# Side-chain swaps in a minibinder against a Hyphomicrobiales metallophosphoesterase

Target metallophosphoesterase: MSTFLTADTHFGHPLMLTALNRPYSHVDEMDEAMISAWNAVVHPKDTVWHLGDFSMKHEQRRVSEIWHALNGRKHLIIGNHDVDKKGDLLPALSRLDWVSVSHFAEIKHDGQRIMLSHYAPYVWNQAHRGSYAAFGHSHGQVVGMPGTIDVGVDNQGLKPISVEEFIRQAEDSIINAQEVVNTISDRLIGLTDVWKERAKAIKQNRRRINEEEESSSSFRL

Starting minibinder, 63 residues: MKERVIEIFSKYYPDYTKENLEEAFKKEEVRRNLEEYEETGSKVAFVEVLQAVYDEYVEWKKQ

Modelled complex:
Amino acid sequence: MSTFLTADTHFGHPLMLTALNRPYSHVDEMDEAMISAWNAVVHPKDTVWHLGDFSMKHEQRRVSEIWHALNGRKHLIIGNHDVDKKGDLLPALSRLDWVSVSHFAEIKHDGQRIMLSHYAPYVWNQAHRGSYAAFGHSHGQVVGMPGTIDVGVDNQGLKPISVEEFIRQAEDSIINAQEVVNTISDRLIGLTDVWKERAKAIKQNRRRINEEEESSSSFRL
Amino acid sequence: MKERVIEIFSKYYPDYTKENLEEAFKKEEVRRNLEEYEETGSKVAFVEVLQAVYDEYVEWKKQ
Repeated sequence: MSTFLTADTHFGHPLMLTALNRPYSHVDEMDEAMISAWNAVVHPKDTVWHLGDFSMKHEQRRVSEIWHALNGRKHLIIGNHDVDKKGDLLPALSRLDWVSVSHFAEIKHDGQRIMLSHYAPYVWNQAHRGSYAAFGHSHGQVVGMPGTIDVGVDNQGLKPISVEEFIRQAEDSIINAQEVVNTISDRLIGLTDVWKERAKAIKQNRRRINEEEESSSSFRL
Repeated sequence: MKERVIEIFSKYYPDYTKENLEEAFKKEEVRRNLEEYEETGSKVAFVEVLQAVYDEYVEWKKQ
């Protein structure tokens, strides 16, 4: 019995073929290939933690068919596309027999503590004591803090990875921590102009609101 | 940026016309995601735009 991590499968979602450059010609081909890749490594008695963004939102029957074709005892960490506008778990997902559904979890594998969340953490429980963190959402676009790994399928060869492989990747990120930190720093510096533009928009909106309040309380020409 | 979204939707959802997409781009949630994509260029932001537009498509189709 083994434990696996995955995320961001977006089963049944045809837009993901183009958006994420997935190597399939049609959504049914994508689903079939990804189910096959999952079942090639995950056995029926194994455990899988899916760190969110499981499927398209609306095809309940198709989502159920896919979920039941996937091997393993499945746990869900909720991603931003697993919920409706109110933040409630989508009906297509809530009716399935997940072993657990949560926003965060912590697991332990051979004494190794691993935090699970959909988004990349900057800090996580017991990081200073050598705990690791798995995340998704980023589709391979984010190099996480040392000791954290994007387990999403687009970063992991379109299949789940074992906890043992996750640990090897997390160890490598610690061994290479200087290069990881340099990459994060360069990315943050590159975002500076984005935040400057957002600050301008916030300031403009605050001025508009103040002017409207003044205008509604006085006579104007 | 909008042109790439229009191209992708035309491929998969041809019943959702360019005019429908232009109205969807005015919706608050789509507009906010599109602005972030235009500012960052990130693949994550692009995925968020496509999903927000898809939500509008589903709502439109109910009518």

The site on the target combined a largely nonpolar helical stretch, Pro14 to Leu20, with polar loops carrying His13, Lys57, His58, Asn80, His81 and His137 to Gln141. The binder's fourth helix lay across both, its first helix met the helical stretch, and its third reached target Val194. All structures and binding effects described here were computed, and none was measured.

Each round made two swaps in the baseline, the best design up to that point.

## Round 1: Phe9 to Gln and Leu50 to Tyr

Predicted affinity fell sharply when binder Phe9 became Gln and Leu50 became Tyr. Both original side chains had rested against target Leu15. The variant could not be placed reliably, so it is only an inference that added polarity or bulk spoiled this nonpolar contact. The starting design remained the baseline.

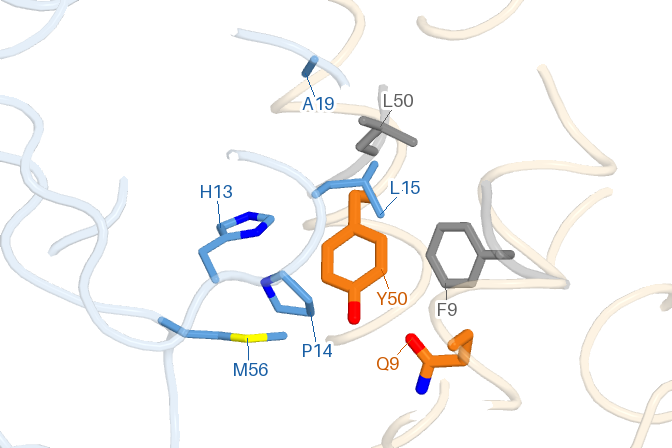
Leu50 to Tyr and Phe9 to Gln near target Pro14, Leu15 and Ala19, with old side chains gray, new ones orange and target residues blue. In every panel, a dashed line is a polar contact in that particular model; the text counts only contacts that most of the models share.

## Round 2: Val47 to Leu and Leu50 to Ser

Swapping Val47 to Leu and Leu50 to Ser was predicted to be harmful, and neither was kept. Binder Val47 had sat against target Met16 and Leu20, and Leu50 against target Leu15. Again no trustworthy complex emerged. Serine offers little nonpolar surface and leucine needs more room than valine, so either could have contributed.

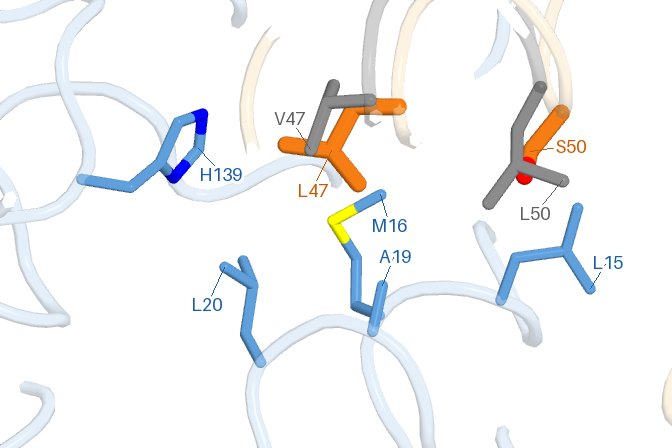
Val47 to Leu and Leu50 to Ser, with target Leu15, Met16 and Leu20.

## Round 3: Phe9 to Ser and Glu39 to Trp

With Phe9 to Ser and Glu39 to Trp, the design was less likely to bind, by the model, and was dropped. Ser9 lost the contact with target Leu15, while Trp39 lay against target Glu197 instead of Val194. Gains elsewhere, including a salt bridge from binder Glu36 to target Arg198, apparently did not compensate.

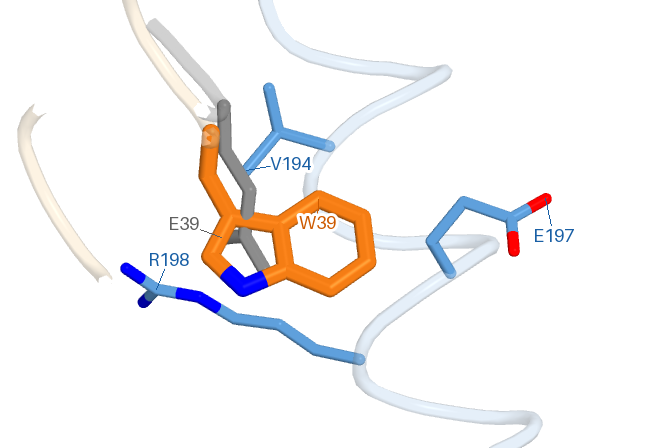
Glu39 to Trp beside target Val194, Glu197 and Arg198.

## Round 4: Glu39 to Arg and Gln51 to Leu

Predicted affinity rose with Glu39 to Arg and Gln51 to Leu, and both entered the baseline. Arg39 stayed against target Val194. Leu51 gave up glutamine's hydrogen bond to target His81, but still touched that ring and His13, and added Met16. Nearby, binder Leu50 shifted from target Leu15 to Ala19, and binder Tyr54 reached target His13. Histidine rings and methionine offer surfaces that leucine can cover without burying a polar group. That may explain the gain, although Arg39 could share the credit.

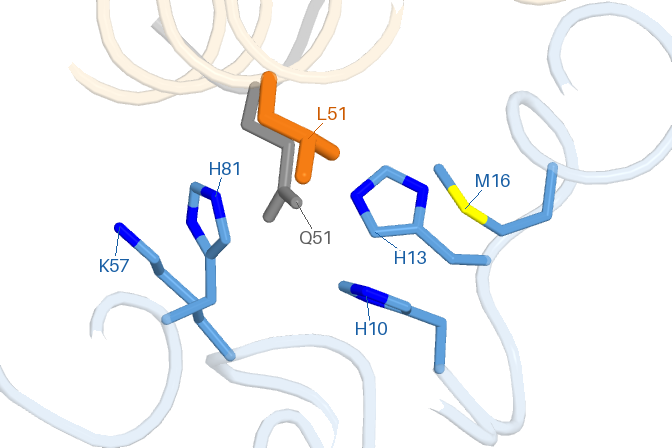
Gln51 to Leu among target His13, Met16 and His81.

## Round 5: Phe9 to Met and Asp55 to Glu

The pairing of Phe9 to Met with Asp55 to Glu was predicted to be harmless but no improvement, so the baseline stood. Met9 preserved the nonpolar contact with target Leu15. The longer Glu55 traded a salt bridge with target Lys57 for packing against Lys57 and His58 and a hydrogen bond to His58, possibly an even exchange.

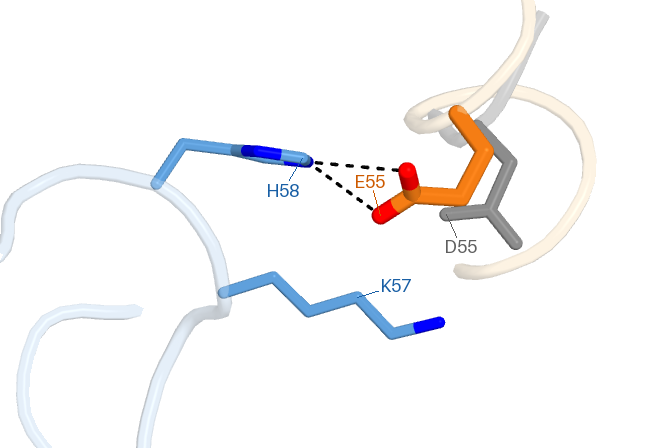
Asp55 to Glu next to target Lys57 and His58.

## Round 6: Arg4 to Pro and Leu51 to Lys

Changing Arg4 to Pro and Leu51 to Lys was expected to reduce affinity greatly, and both swaps were discarded. Lys51 formed a hydrogen bond to target His10 and a salt bridge to target Asp53, but left His13, and binder Glu48 ended up near the like charge of Asp53. Stripping water from the lysine may have cost more than its new bonds returned. Arg4 had only grazed target Thr18, yet proline could have disturbed the first helix.

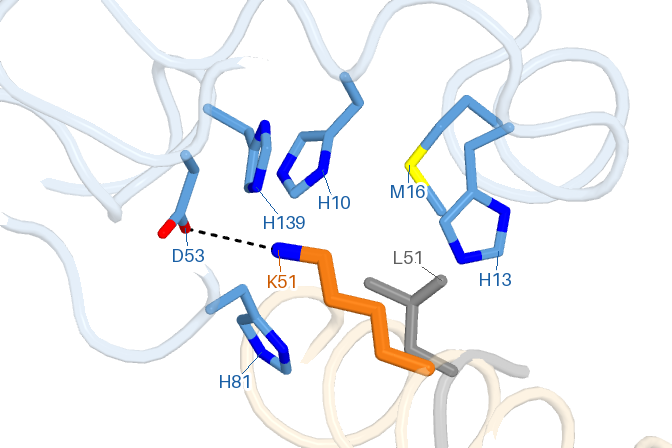
Leu51 to Lys, with target His10, Met16, Asp53 and His81.

## Round 7: Val44 to Leu and Leu51 to Asn

Val44 to Leu together with Leu51 to Asn made the design far less likely to bind, by the model, and the baseline was unchanged. Leu44 held on to target His137 but lost Ser138 and Gln141. Asn51 hydrogen-bonded to target His13 and His81 while losing Met16. As with lysine, new polar bonds seemed a poor replacement for leucine's nonpolar fit.

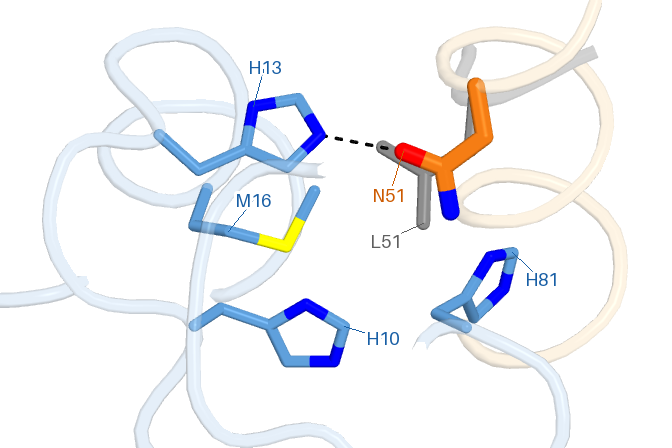
Leu51 to Asn amid target His13, Met16 and His81.

## Round 8: Val47 to Phe and Leu51 to Gln

A steep fall in predicted affinity followed Val47 to Phe and Leu51 to Gln, so neither went forward. The model gave no dependable binding geometry. Gln51 had been compatible with a defined interface in the starting design, which suggests that phenylalanine was too large for valine's place against target Met16 and Leu20. Losing Leu51 probably added to the cost.

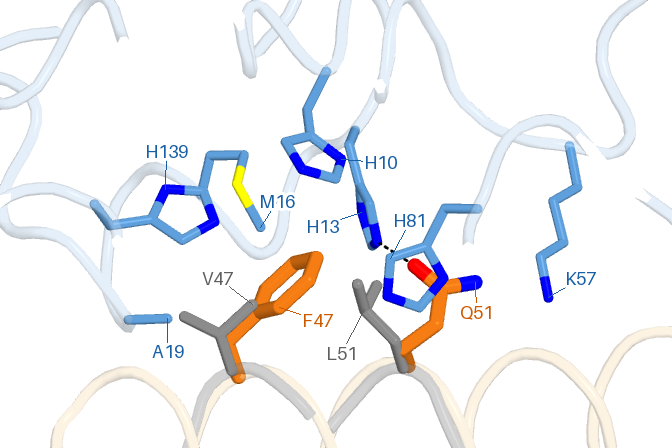
Val47 to Phe and Leu51 to Gln near target His13, Met16, Ala19 and His81.

## Round 9: Phe9 to Trp and Lys43 to Leu

The swaps Phe9 to Trp and Lys43 to Leu were predicted to be harmful and were set aside. Trp9 still met target Leu15, and Leu43 still met target Leu20 and Gln141. Binder Leu50 moved from target Ala19 back to Leu15, but these contacts did not explain the decline.

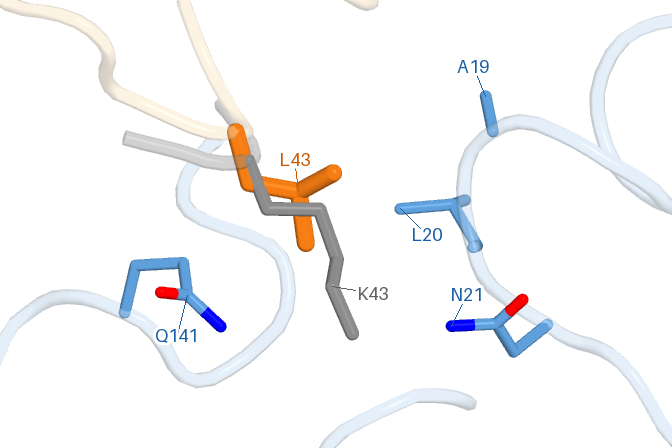
Lys43 to Leu alongside target Leu20 and Gln141.

## Round 10: Phe9 to Val and Tyr54 to His

Together, Phe9 to Val and Tyr54 to His were expected to enhance affinity, and this variant became the baseline. Val9 only brushed target Leu15, and His54 kept target His13 while losing the tyrosine's contact with Leu15. The added contacts lay elsewhere: binder Tyr12 settled against target Leu15 and Thr18, and binder Val47 reached target His139. The smaller side chains may have let their neighbours sit closer, though neither swap was tested alone.

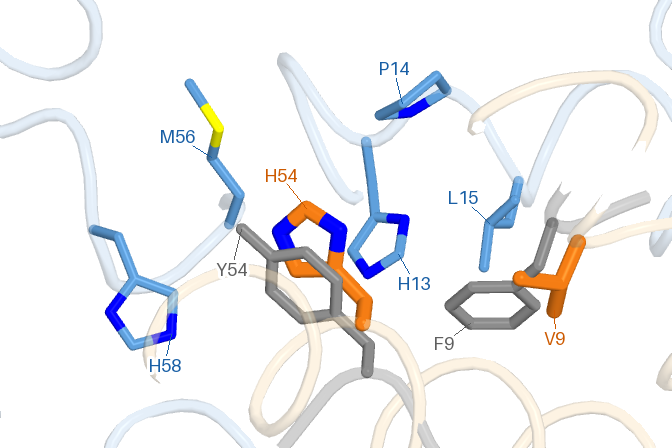
Tyr54 to His and Phe9 to Val, with target His13, Pro14 and Leu15.

## Round 11: Val9 to Phe and Phe46 to Leu

Returning Val9 to Phe while changing Phe46 to Leu was predicted to be helpful, and both were carried forward. Phe9 regained full contact with target Leu15, which binder His54 now touched too. Leu46 met target Ala19, as the larger ring had. Binder Val47, Leu50 and Leu51 lost contact with target His139, Ala19 and His10, respectively. Better coverage of Leu15, an easier fit at position 46, or both may have outweighed those losses.

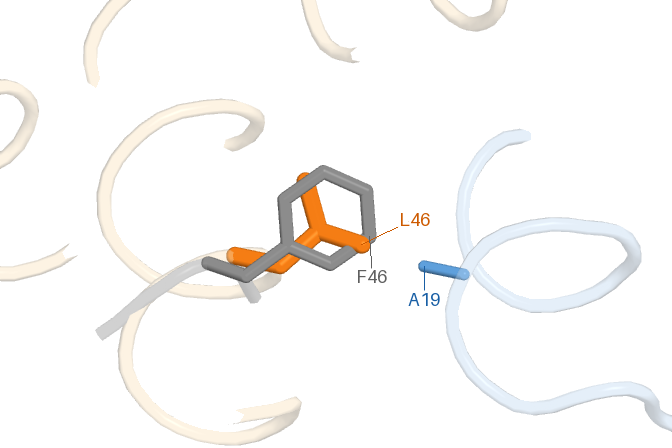
Phe46 to Leu beside target Ala19.

## Round 12: Leu46 to Phe and His54 to Asn

After Leu46 to Phe and His54 to Asn, predicted affinity fell a long way, and the baseline held. Phe46 made no lasting contact with the target this time, and Asn54 retained target Leu15 but lost His13. Because both positions gave something up, the cost could not be assigned to one.

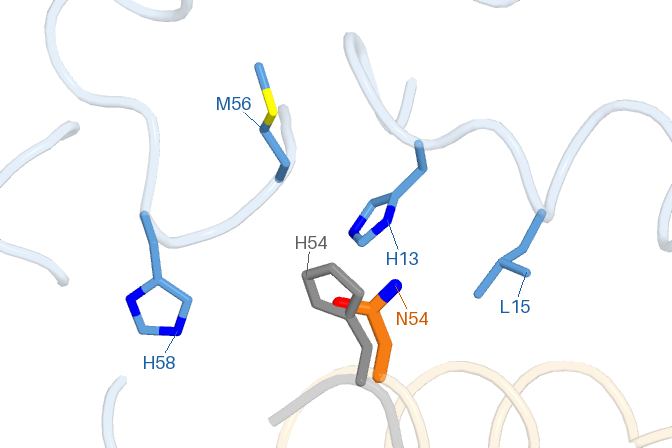
His54 to Asn near target His13 and Leu15.

## Round 13: Arg4 to Lys and Val44 to Leu

Arg4 to Lys and Val44 to Leu left predicted affinity about level and were not adopted. Lys4 lost a marginal contact with target Thr18, while Leu44 matched valine's contacts with target His137, Ser138 and Gln141. This tolerance pointed to Asn51 as the likelier problem in round 7, although the baseline had since changed.

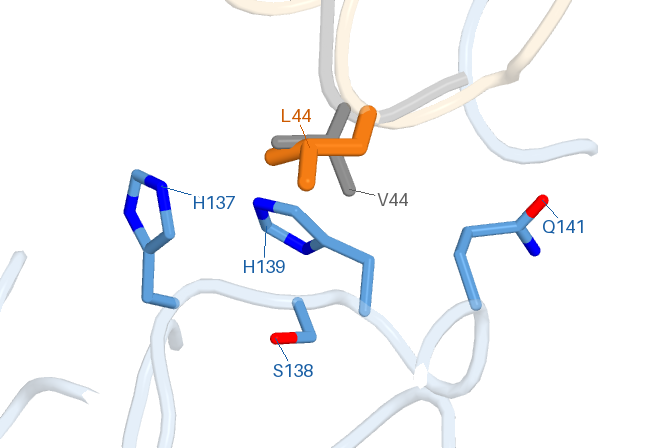
Val44 to Leu, with target His137, Ser138 and Gln141.

## Round 14: Lys18 to Leu and His54 to Tyr

By the model, a design with Lys18 to Leu and His54 to Tyr was about as likely to bind as the baseline, which was retained. Binder position 18 had no stable contact with the target in either form. Tyr54 kept target His13 but not Leu15. Either ring therefore seemed acceptable, a reason not to credit His54 alone for round 10.

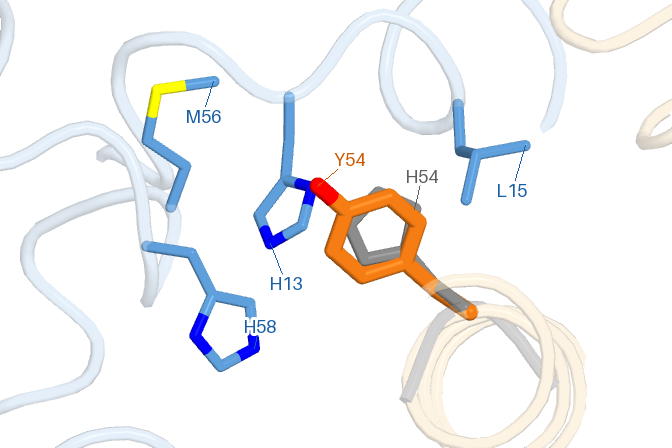
His54 to Tyr beside target His13, Leu15 and His58.

## Round 15: Tyr12 to Val and His54 to Gln

Swapping Tyr12 to Val and His54 to Gln was predicted to be very harmful, and both were rejected. Val12 still touched target Pro14 and Leu15 but lost Leu17 and Thr18, including the hydrogen bond to Thr18. Gln54 kept target Leu15 and exchanged His13 for His58. Valine's short reach and the absence of a ring against His13 were both plausible causes.

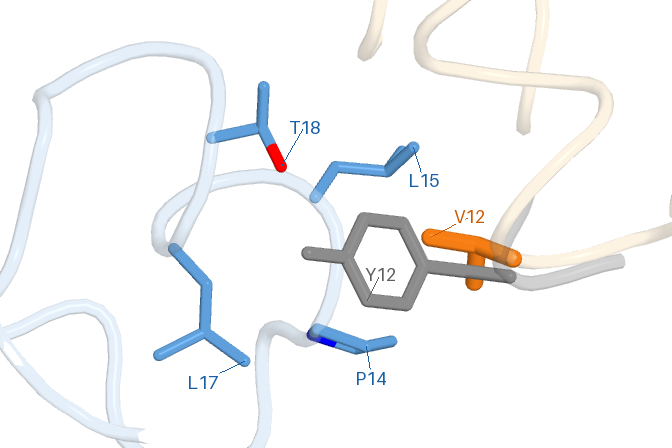
Tyr12 to Val, with target Pro14, Leu15, Leu17 and Thr18.

## The design with Arg39, Leu46, Leu51 and His54

The best design was the round 11 variant: MKERVIEIFSKYYPDYTKENLEEAFKKEEVRRNLEEYERTGSKVALVEVLLAVHDEYVEWKKQ

It differed from the start by Glu39 to Arg, Phe46 to Leu, Gln51 to Leu and Tyr54 to His. Its predicted affinity was far higher, and its interface was modelled with confidence.

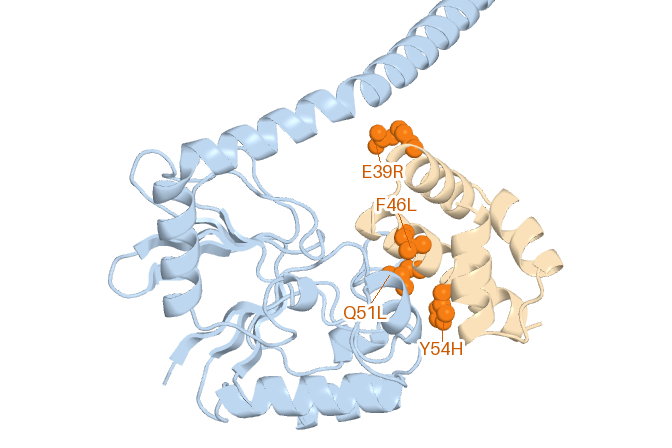
The whole final complex, with the target pale blue, the binder pale orange and side chains that differ from the start as orange spheres.

## What the target wants from a binder

Since swaps came in pairs, preferences at single positions remain inferences. The predictions favored a nonpolar core on the binder's fourth helix: Leu51 against target His13, Met16 and His81, Val47 against Met16 and Leu20, Leu50 against Leu15, and Leu46 against Ala19. They also favored a ring, His or Tyr, at binder position 54 beside target His13, and Tyr12 spanning target Pro14 to Thr18. Phe suited binder position 9, though Met and Val also appeared in variants that held level or improved.

Around that core, the favored design had Arg39 by target Val194 and Val44 by His137, where Leu seemed tolerable too. Binder Asp55 paired with target Lys57, with Glu an apparent alternative. Binder Glu48 hydrogen-bonded to target Asn80 and His81 but was never varied.

The predictions disfavored variants with polar or charged residues at binder position 51, even when these made new bonds. They also went against designs carrying larger side chains at 47, Ser or Tyr at 50, amides at 54, Val at 12, Pro at 4, or Gln, Ser or Trp at 9.